Shaping an antibody Fv against an HPF/RaiA family protein

Our starting design is an antibody Fv, modelled against the helices and neighbouring loops of an HPF/RaiA family ribosome-associated protein from a Deltaproteobacteria bacterium.

Here is the target: MVTSGKRDGVVVDAPRNASPRQQEELGAFARHCIHRIEKELGTHDRWAIRISTTASGYTSYVEVHHLGVMLEMSGTGADGELATLDAMVRVEQLLRERRG

And here is the Fv: VH: EVQLQESGPSLVKPSQTLSLTCSVTGDSITSYYWSWIRKFPGNKLEYMGYILHSGGTNYHPSLKSRISITRDTSKNQYYLQLNSVTTEDTATYYCARGSSSYWGQGTSVTVSS VL: DIVLTQSPATLSVTPGDSVSLSCRASQSVGDALHWYQQKSHESPRLLIKYVDLRLSGIPSRFSGSGSGTDFTLSINSVETEDFGMYFCQQLLSLVPTFGGGTKLEIK

Numbering runs sequentially along each chain. Antibody residues carry VH or VL, and unlabelled residues belong to the target. Every structure and binding change here is a computed prediction, not an experimental observation.

VH covers the loops: its CDR-H1 lies against Ala78 and Asp79, while CDR-H2 follows the stretch from Thr53 to Tyr58. VL takes the helices, touching Phe29, His32, Leu82 and Leu85 and forming salt bridges to Arg36 and Glu81. Each mutant is made from, and compared with, the best design so far, which we call the template.

We begin with VH Tyr33Val + Leu52Asp. The tyrosine rests on Ala78 and Asp79, the leucine on Ser56 and Ala78. The pair is predicted to be very harmful, and no reliable pose emerges. Losing a ring and putting a charge near Ala78 could both hurt, but we cannot separate them.

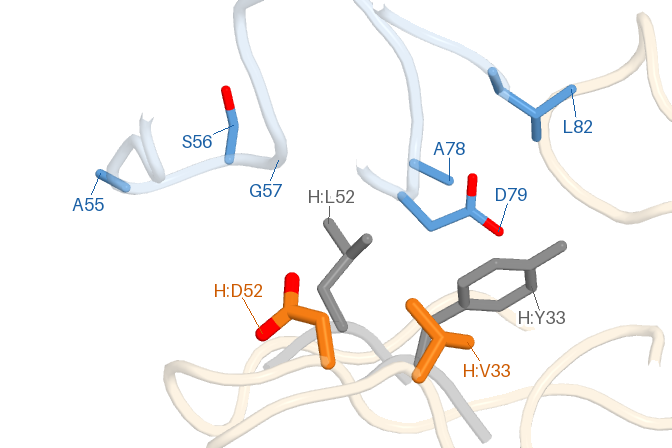
VH Tyr33Val + Leu52Asp near Ser56, Ala78 and Asp79, with old side chains gray, new ones orange and target residues blue. These views use one predicted model apiece and draw its polar contacts as dashes; the discussion ignores those that don't recur across predictions.

VH Tyr50Trp enlarges another CDR-H2 residue that leans on Ala78. Predicted binding is sharply reduced. Again the complex cannot be placed with confidence, so we can only suspect that the indole is too bulky here.

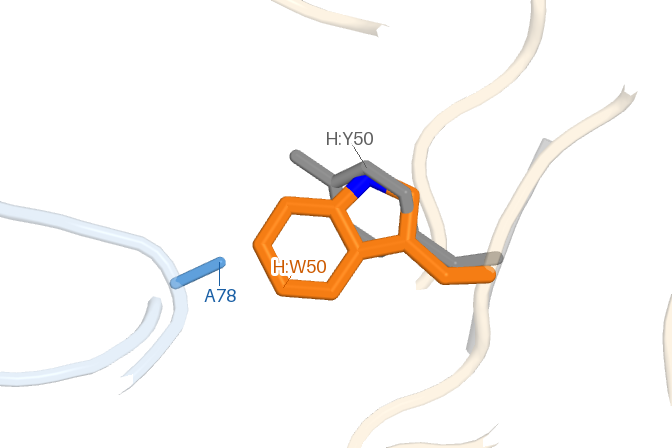
VH Tyr50Trp beside Ala78, laid onto the template's pose.

Over to the light chain, with VL Tyr50Gln + Leu91His. This tyrosine contacts Phe29, Glu81, Leu82 and Leu85, and hydrogen-bonds to Glu81 and, through backbone, Arg36. The leucine touches Leu82. The mutant is expected to reduce affinity greatly. Its pose is uncertain, but two more polar side chains probably suit this greasy patch poorly.

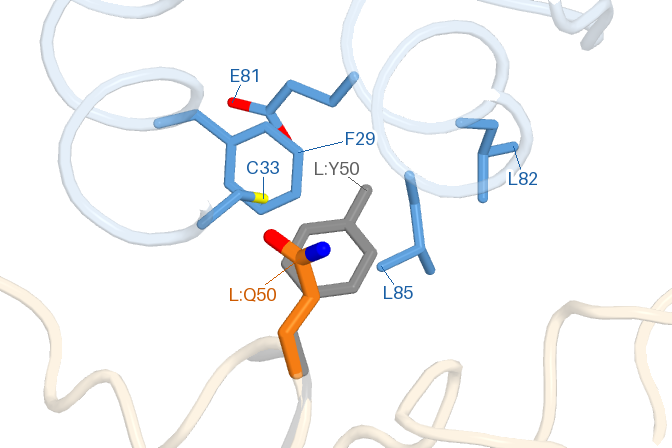
VL Tyr50Gln near Phe29, Glu81, Leu82 and Leu85, laid onto the template's pose.

VH Tyr33Phe removes just the hydroxyl from the ring on Ala78 and Asp79. This is predicted to be helpful, and it becomes the template. The ring now also reaches Leu82, plausibly because it no longer brings a polar group toward that leucine. Elsewhere, VH Val2, Gly26 and Asp27 engage Arg21 through packing, a backbone hydrogen bond and a salt bridge, respectively.

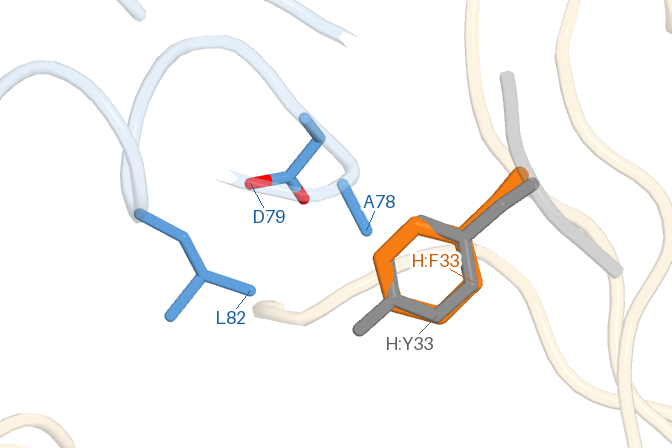
VH Tyr33Phe with Ala78, Asp79 and Leu82.

Next comes VH Tyr32Ser + Ser100Met. In this template the tyrosine lies on Gln22 and hydrogen-bonds to Glu25, while the CDR-H3 serine has no lasting contact. Predicted binding is much reduced. The new serine only grazes Gln22 and Tyr58, the methionine finds no partner, and the Arg21 contacts vanish, despite new hydrogen bonds to Asn17 and Gln22. The lost ring is the likelier culprit, though neither swap is tested alone.

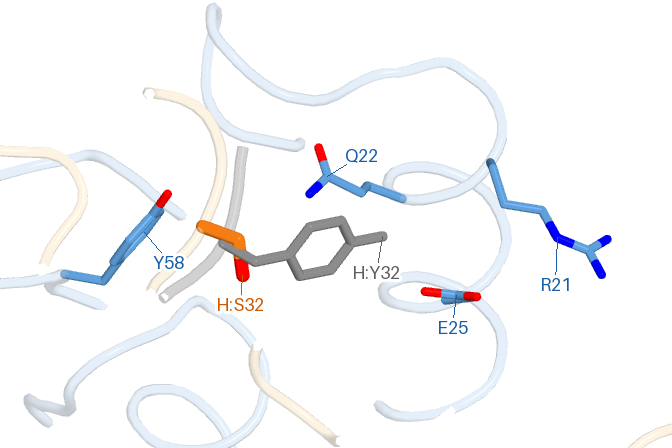
VH Tyr32Ser with Arg21, Gln22, Glu25 and Tyr58.

VH Ser31Thr adds a methyl to a residue that brushes Gln22 and Tyr58. It is predicted to be harmless, with no gain, so we keep serine. Threonine packs against Gln22 and hydrogen-bonds to it, but such a bond may merely replace one to water.

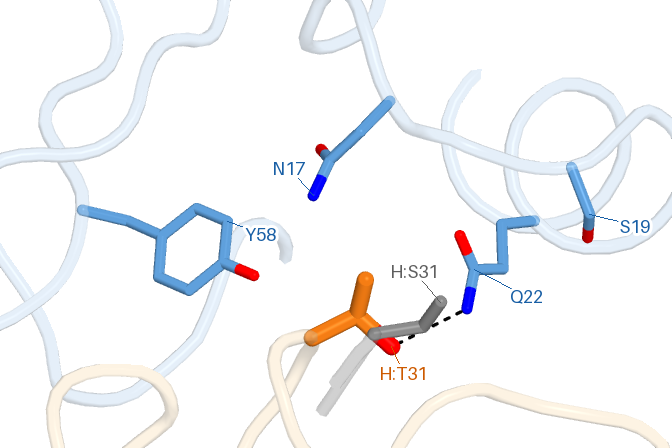
VH Ser31Thr near Gln22 and Tyr58.

What about VH Leu52Trp, where leucine sits against Ser56 and Ala78? We expect a steep fall in affinity. No dependable pose is found; perhaps the space between these target loops cannot take a double ring.

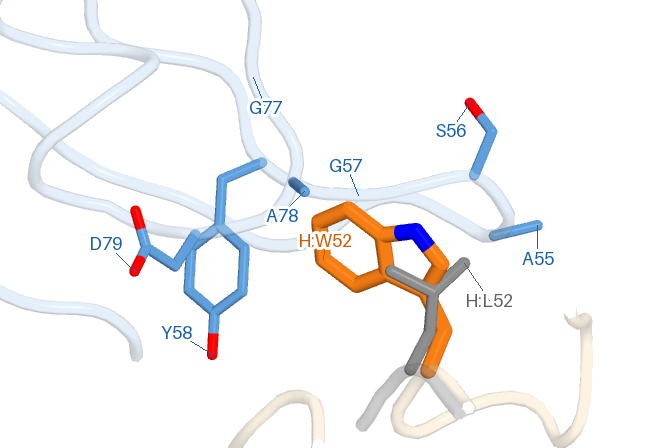
VH Leu52Trp near Ser56 and Ala78, laid onto the template's pose.

VL Gly30Gln puts a side chain on a CDR-L1 position with no persistent target contact. Predicted binding is improved, and we carry the swap forward. Glutamine just skims Val89, which hardly explains the gain. Replacing a flexible glycine may steady the loop.

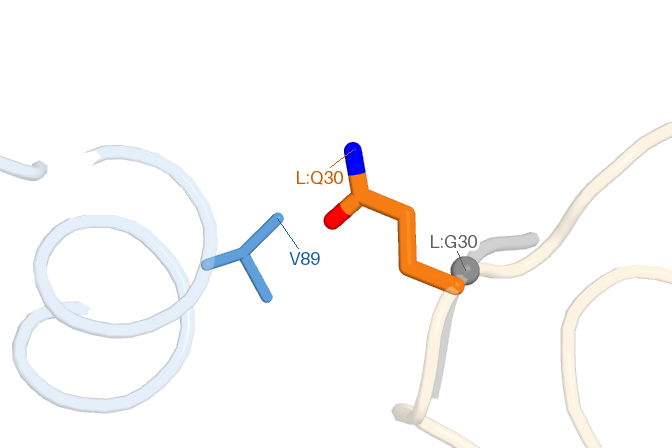
VL Gly30Gln beside Val89.

In CDR-L2, VL Leu53Phe replaces a leucine resting on His32. The swap is predicted to be harmful. The ring does spread over Ala28, Phe29 and His32, but VH Leu52 loses its packing on Ser56, and VH Ser54 its packing on Ala55. A wider local contact may come at a price across the interface.

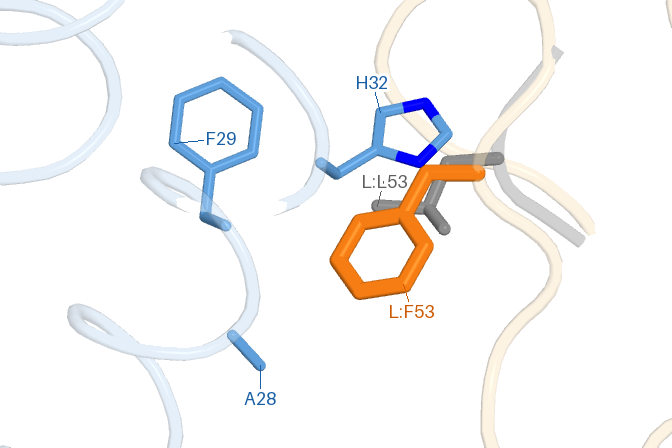
VL Leu53Phe with Ala28, Phe29 and His32.

VH Leu52Gly strips away the side chain touching Ser56 and Ala78. This is expected to reduce affinity. Glycine makes no stable contact, and packing is also lost between VH Ser54 and Ala55 and between VH Ser99 and Leu82. Taken with the tryptophan, this suggests a site that prefers a medium-sized side chain.

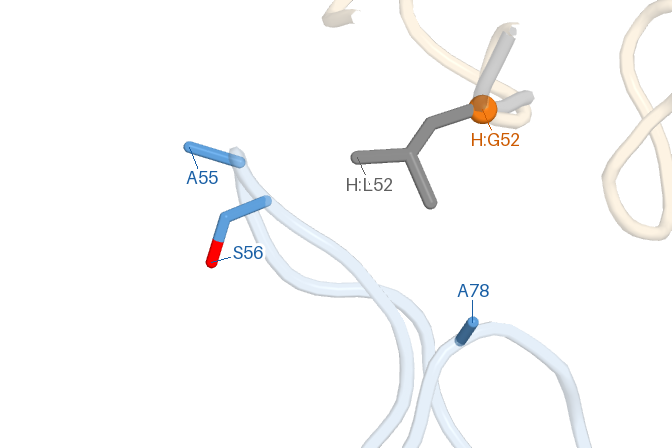
VH Leu52Gly near Ala55, Ser56 and Ala78.

Now take VL Asp31Leu + Leu53Phe. The aspartate forms a salt bridge with Arg36, and the leucine lies on His32. Together they are expected to enhance affinity, and both enter the template. VL Leu31 packs against Arg36 and Leu85, while VL Phe53 makes the same contacts as before, with the same heavy-chain losses. Since phenylalanine alone was unfavorable, the gain probably comes from the new leucine. Covering nonpolar surface may be worth more than this salt bridge, especially as VL Asp52 still pairs with Arg36.

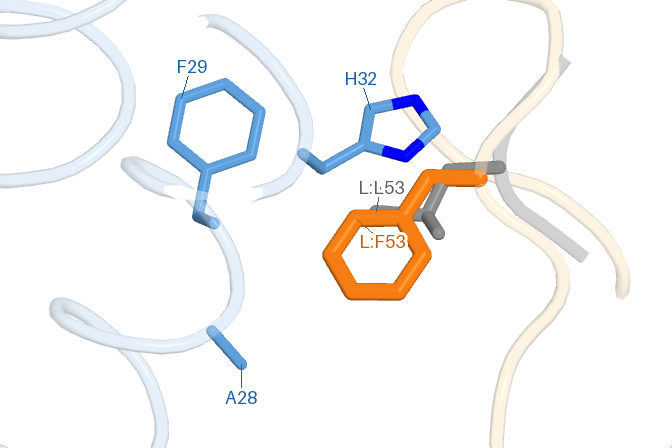
VL Leu53Phe, one swap of the pair, with Ala28, Phe29 and His32.

VH His53Arg changes a residue that lies along Thr53, Gly57 and Tyr58 and hydrogen-bonds to the backbone of Thr54 and Gly57. Predicted binding is essentially unchanged, and histidine stays. Arginine keeps the packing and the Thr54 bond and adds contact with Ser56, but hydrogen bonds to Gly57, Ala55 and Glu25 drop out of the interface. Gains and losses seem to cancel.

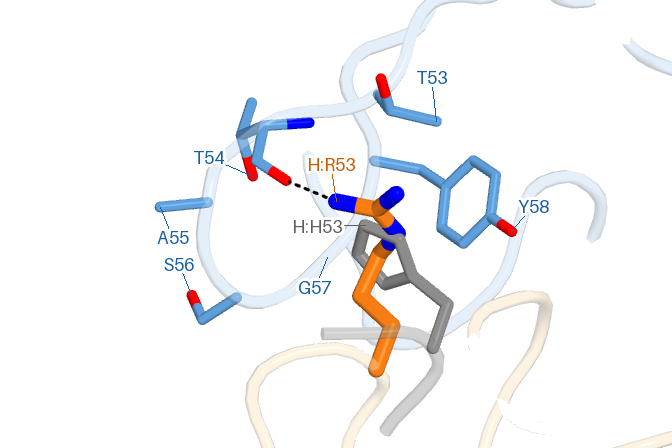
VH His53Arg along the stretch from Thr53 to Tyr58.

VH Phe33Gln + Tyr50Ser removes two rings, the first on Ala78, Asp79 and Leu82, the second by now only grazing Ala78. The combination is predicted to be harmful. Glutamine hydrogen-bonds to Asp79, serine has no regular partner, and VL Tyr50 loses its bond to Glu81. The new polar contact apparently cannot replace the packing, though either swap may contribute.

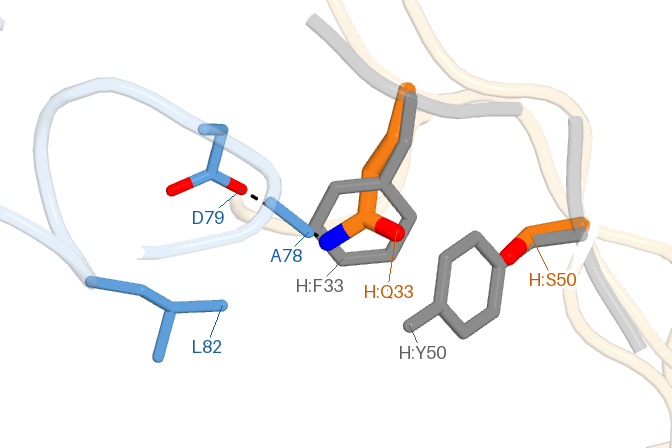
VH Phe33Gln + Tyr50Ser near Ala78, Asp79 and Leu82.

VL Phe53Leu puts leucine back in place of the ring on Ala28, Phe29 and His32. The reversal is predicted to be harmless but no better, so the template keeps phenylalanine. Leucine still touches Phe29 and His32, and the heavy-chain packing on Ala55 and Ser56 returns. This supports crediting VL Leu31 for the earlier gain.

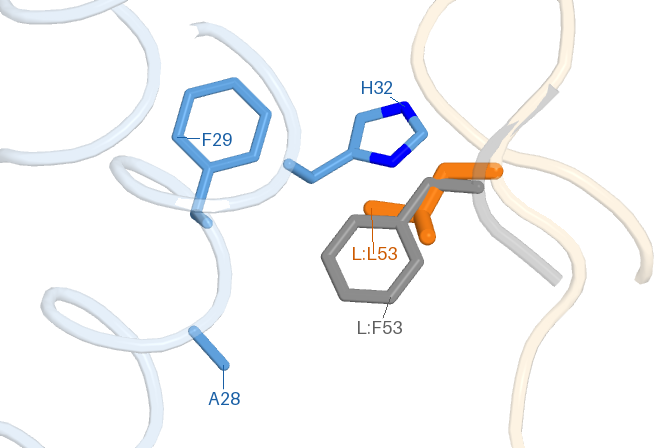
VL Phe53Leu with Ala28, Phe29 and His32.

In CDR-H3, VH Arg97His swaps out the salt-bridge partner of Glu25. Predicted binding is drastically reduced. Histidine, shorter and mostly neutral, holds no contact with the target. VH Tyr32 also loses Glu25 and VH Val2 loses Arg21, so the arginine may anchor this whole corner.

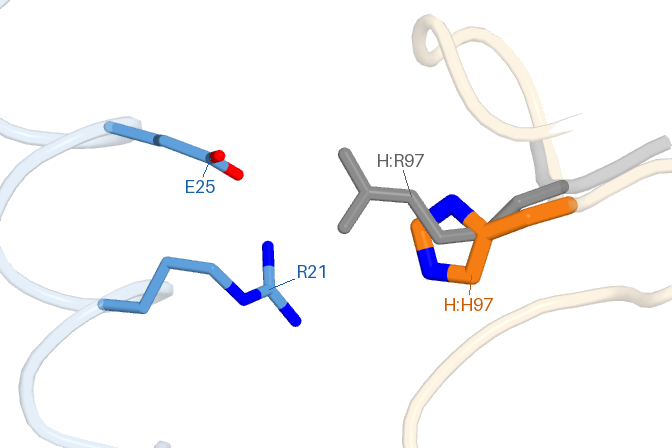
VH Arg97His near Arg21 and Glu25.

VL Leu91Val shortens a CDR-L3 side chain that now makes only glancing contact with Leu82. It is predicted to be very harmful. Valine actually packs on Leu82, so the local contact does not explain this. The VL Tyr50 bond to Glu81 and the VH Val2 contact with Arg21 disappear, hinting that branching close to the backbone disturbs how the Fv sits.

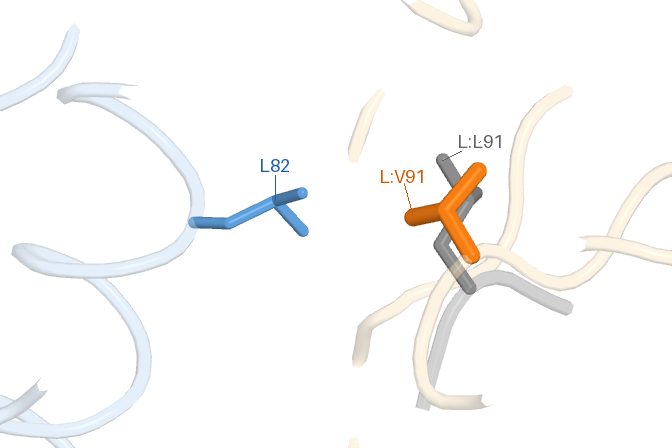
VL Leu91Val beside Leu82.

VH Phe33Tyr returns the hydroxyl to the ring on Ala78, Asp79 and Leu82. The swap is expected to reduce affinity severely. Tyrosine keeps Ala78 and Asp79 but loses Leu82. Some CDR-H2 packing comes back, yet contacts with Arg21 and a hydrogen bond to Glu25 go. Comparisons in both directions thus suggest that the bare ring seats the heavy chain better.

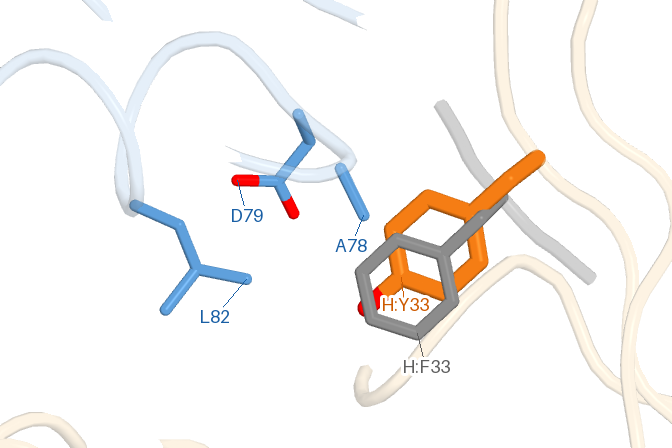
VH Phe33Tyr with Ala78, Asp79 and Leu82.

Consider VH Gly26Tyr + VL Tyr50His. The glycine lightly touches Arg21, and the tyrosine spans Phe29, Arg36, Glu81, Leu82 and Leu85. Predicted binding is reduced. Histidine retains only Phe29 and Leu85, the new tyrosine finds no steady partner, and VH Val2 and Asp27 let go of Arg21. Each chain gives something up, so neither swap can take all the blame.

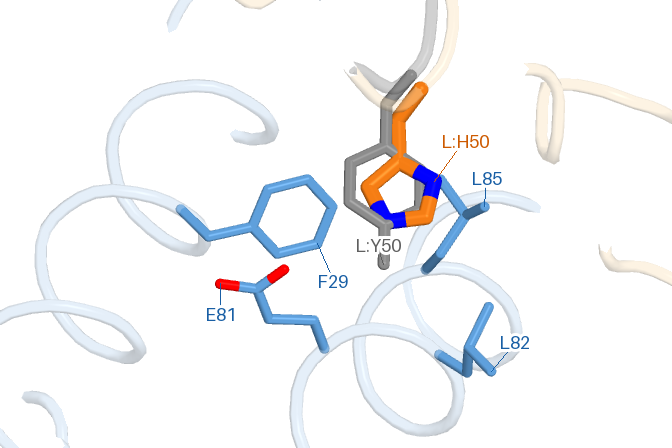
VL Tyr50His, one swap of the pair, with Phe29, Glu81, Leu82 and Leu85.

The best design overall therefore carries VH Tyr33Phe and VL Gly30Gln + Asp31Leu + Leu53Phe. Its predicted binding is greatly improved over the start, and its interface is modelled with confidence.

Here is its sequence: VH: EVQLQESGPSLVKPSQTLSLTCSVTGDSITSYFWSWIRKFPGNKLEYMGYILHSGGTNYHPSLKSRISITRDTSKNQYYLQLNSVTTEDTATYYCARGSSSYWGQGTSVTVSS VL: DIVLTQSPATLSVTPGDSVSLSCRASQSVQLALHWYQQKSHESPRLLIKYVDFRLSGIPSRFSGSGSGTDFTLSINSVETEDFGMYFCQQLLSLVPTFGGGTKLEIK

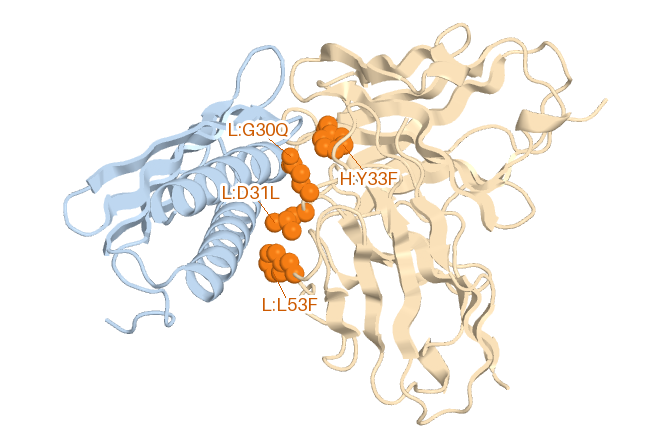
The final complex, with the target pale blue, the Fv pale orange and side chains that differ from the start as orange spheres.

So what does this target want? The predictions favor nonpolar cover around Leu82 and Leu85: phenylalanine at VH 33 and leucine at VL 31, alongside VL Leu91 and VL Tyr50, whose ring spans the patch while it hydrogen-bonds to Glu81. They favor leucine at VH 52 against Ala78, and glutamine over glycine at VL 30, for less clear reasons.

Around that core, the preferred design pairs charges: VH Arg97 with Glu25, supported by VH Tyr32, then VH Asp27 with Arg21, VL Lys49 with Glu81, and VL Asp52 with Arg36. Of these pairs, only the first is tested directly. There is latitude for serine or threonine at VH 31, histidine or arginine at VH 53, and, once VL Leu31 is present, leucine or phenylalanine at VL 53.

The predictions argue against tryptophan at VH 50 or 52, glycine at VH 52, a hydroxyl on the VH 33 ring, and shortening VH Arg97 or VL Leu91. Above all, they favor side chains that add contact while leaving both chains well seated.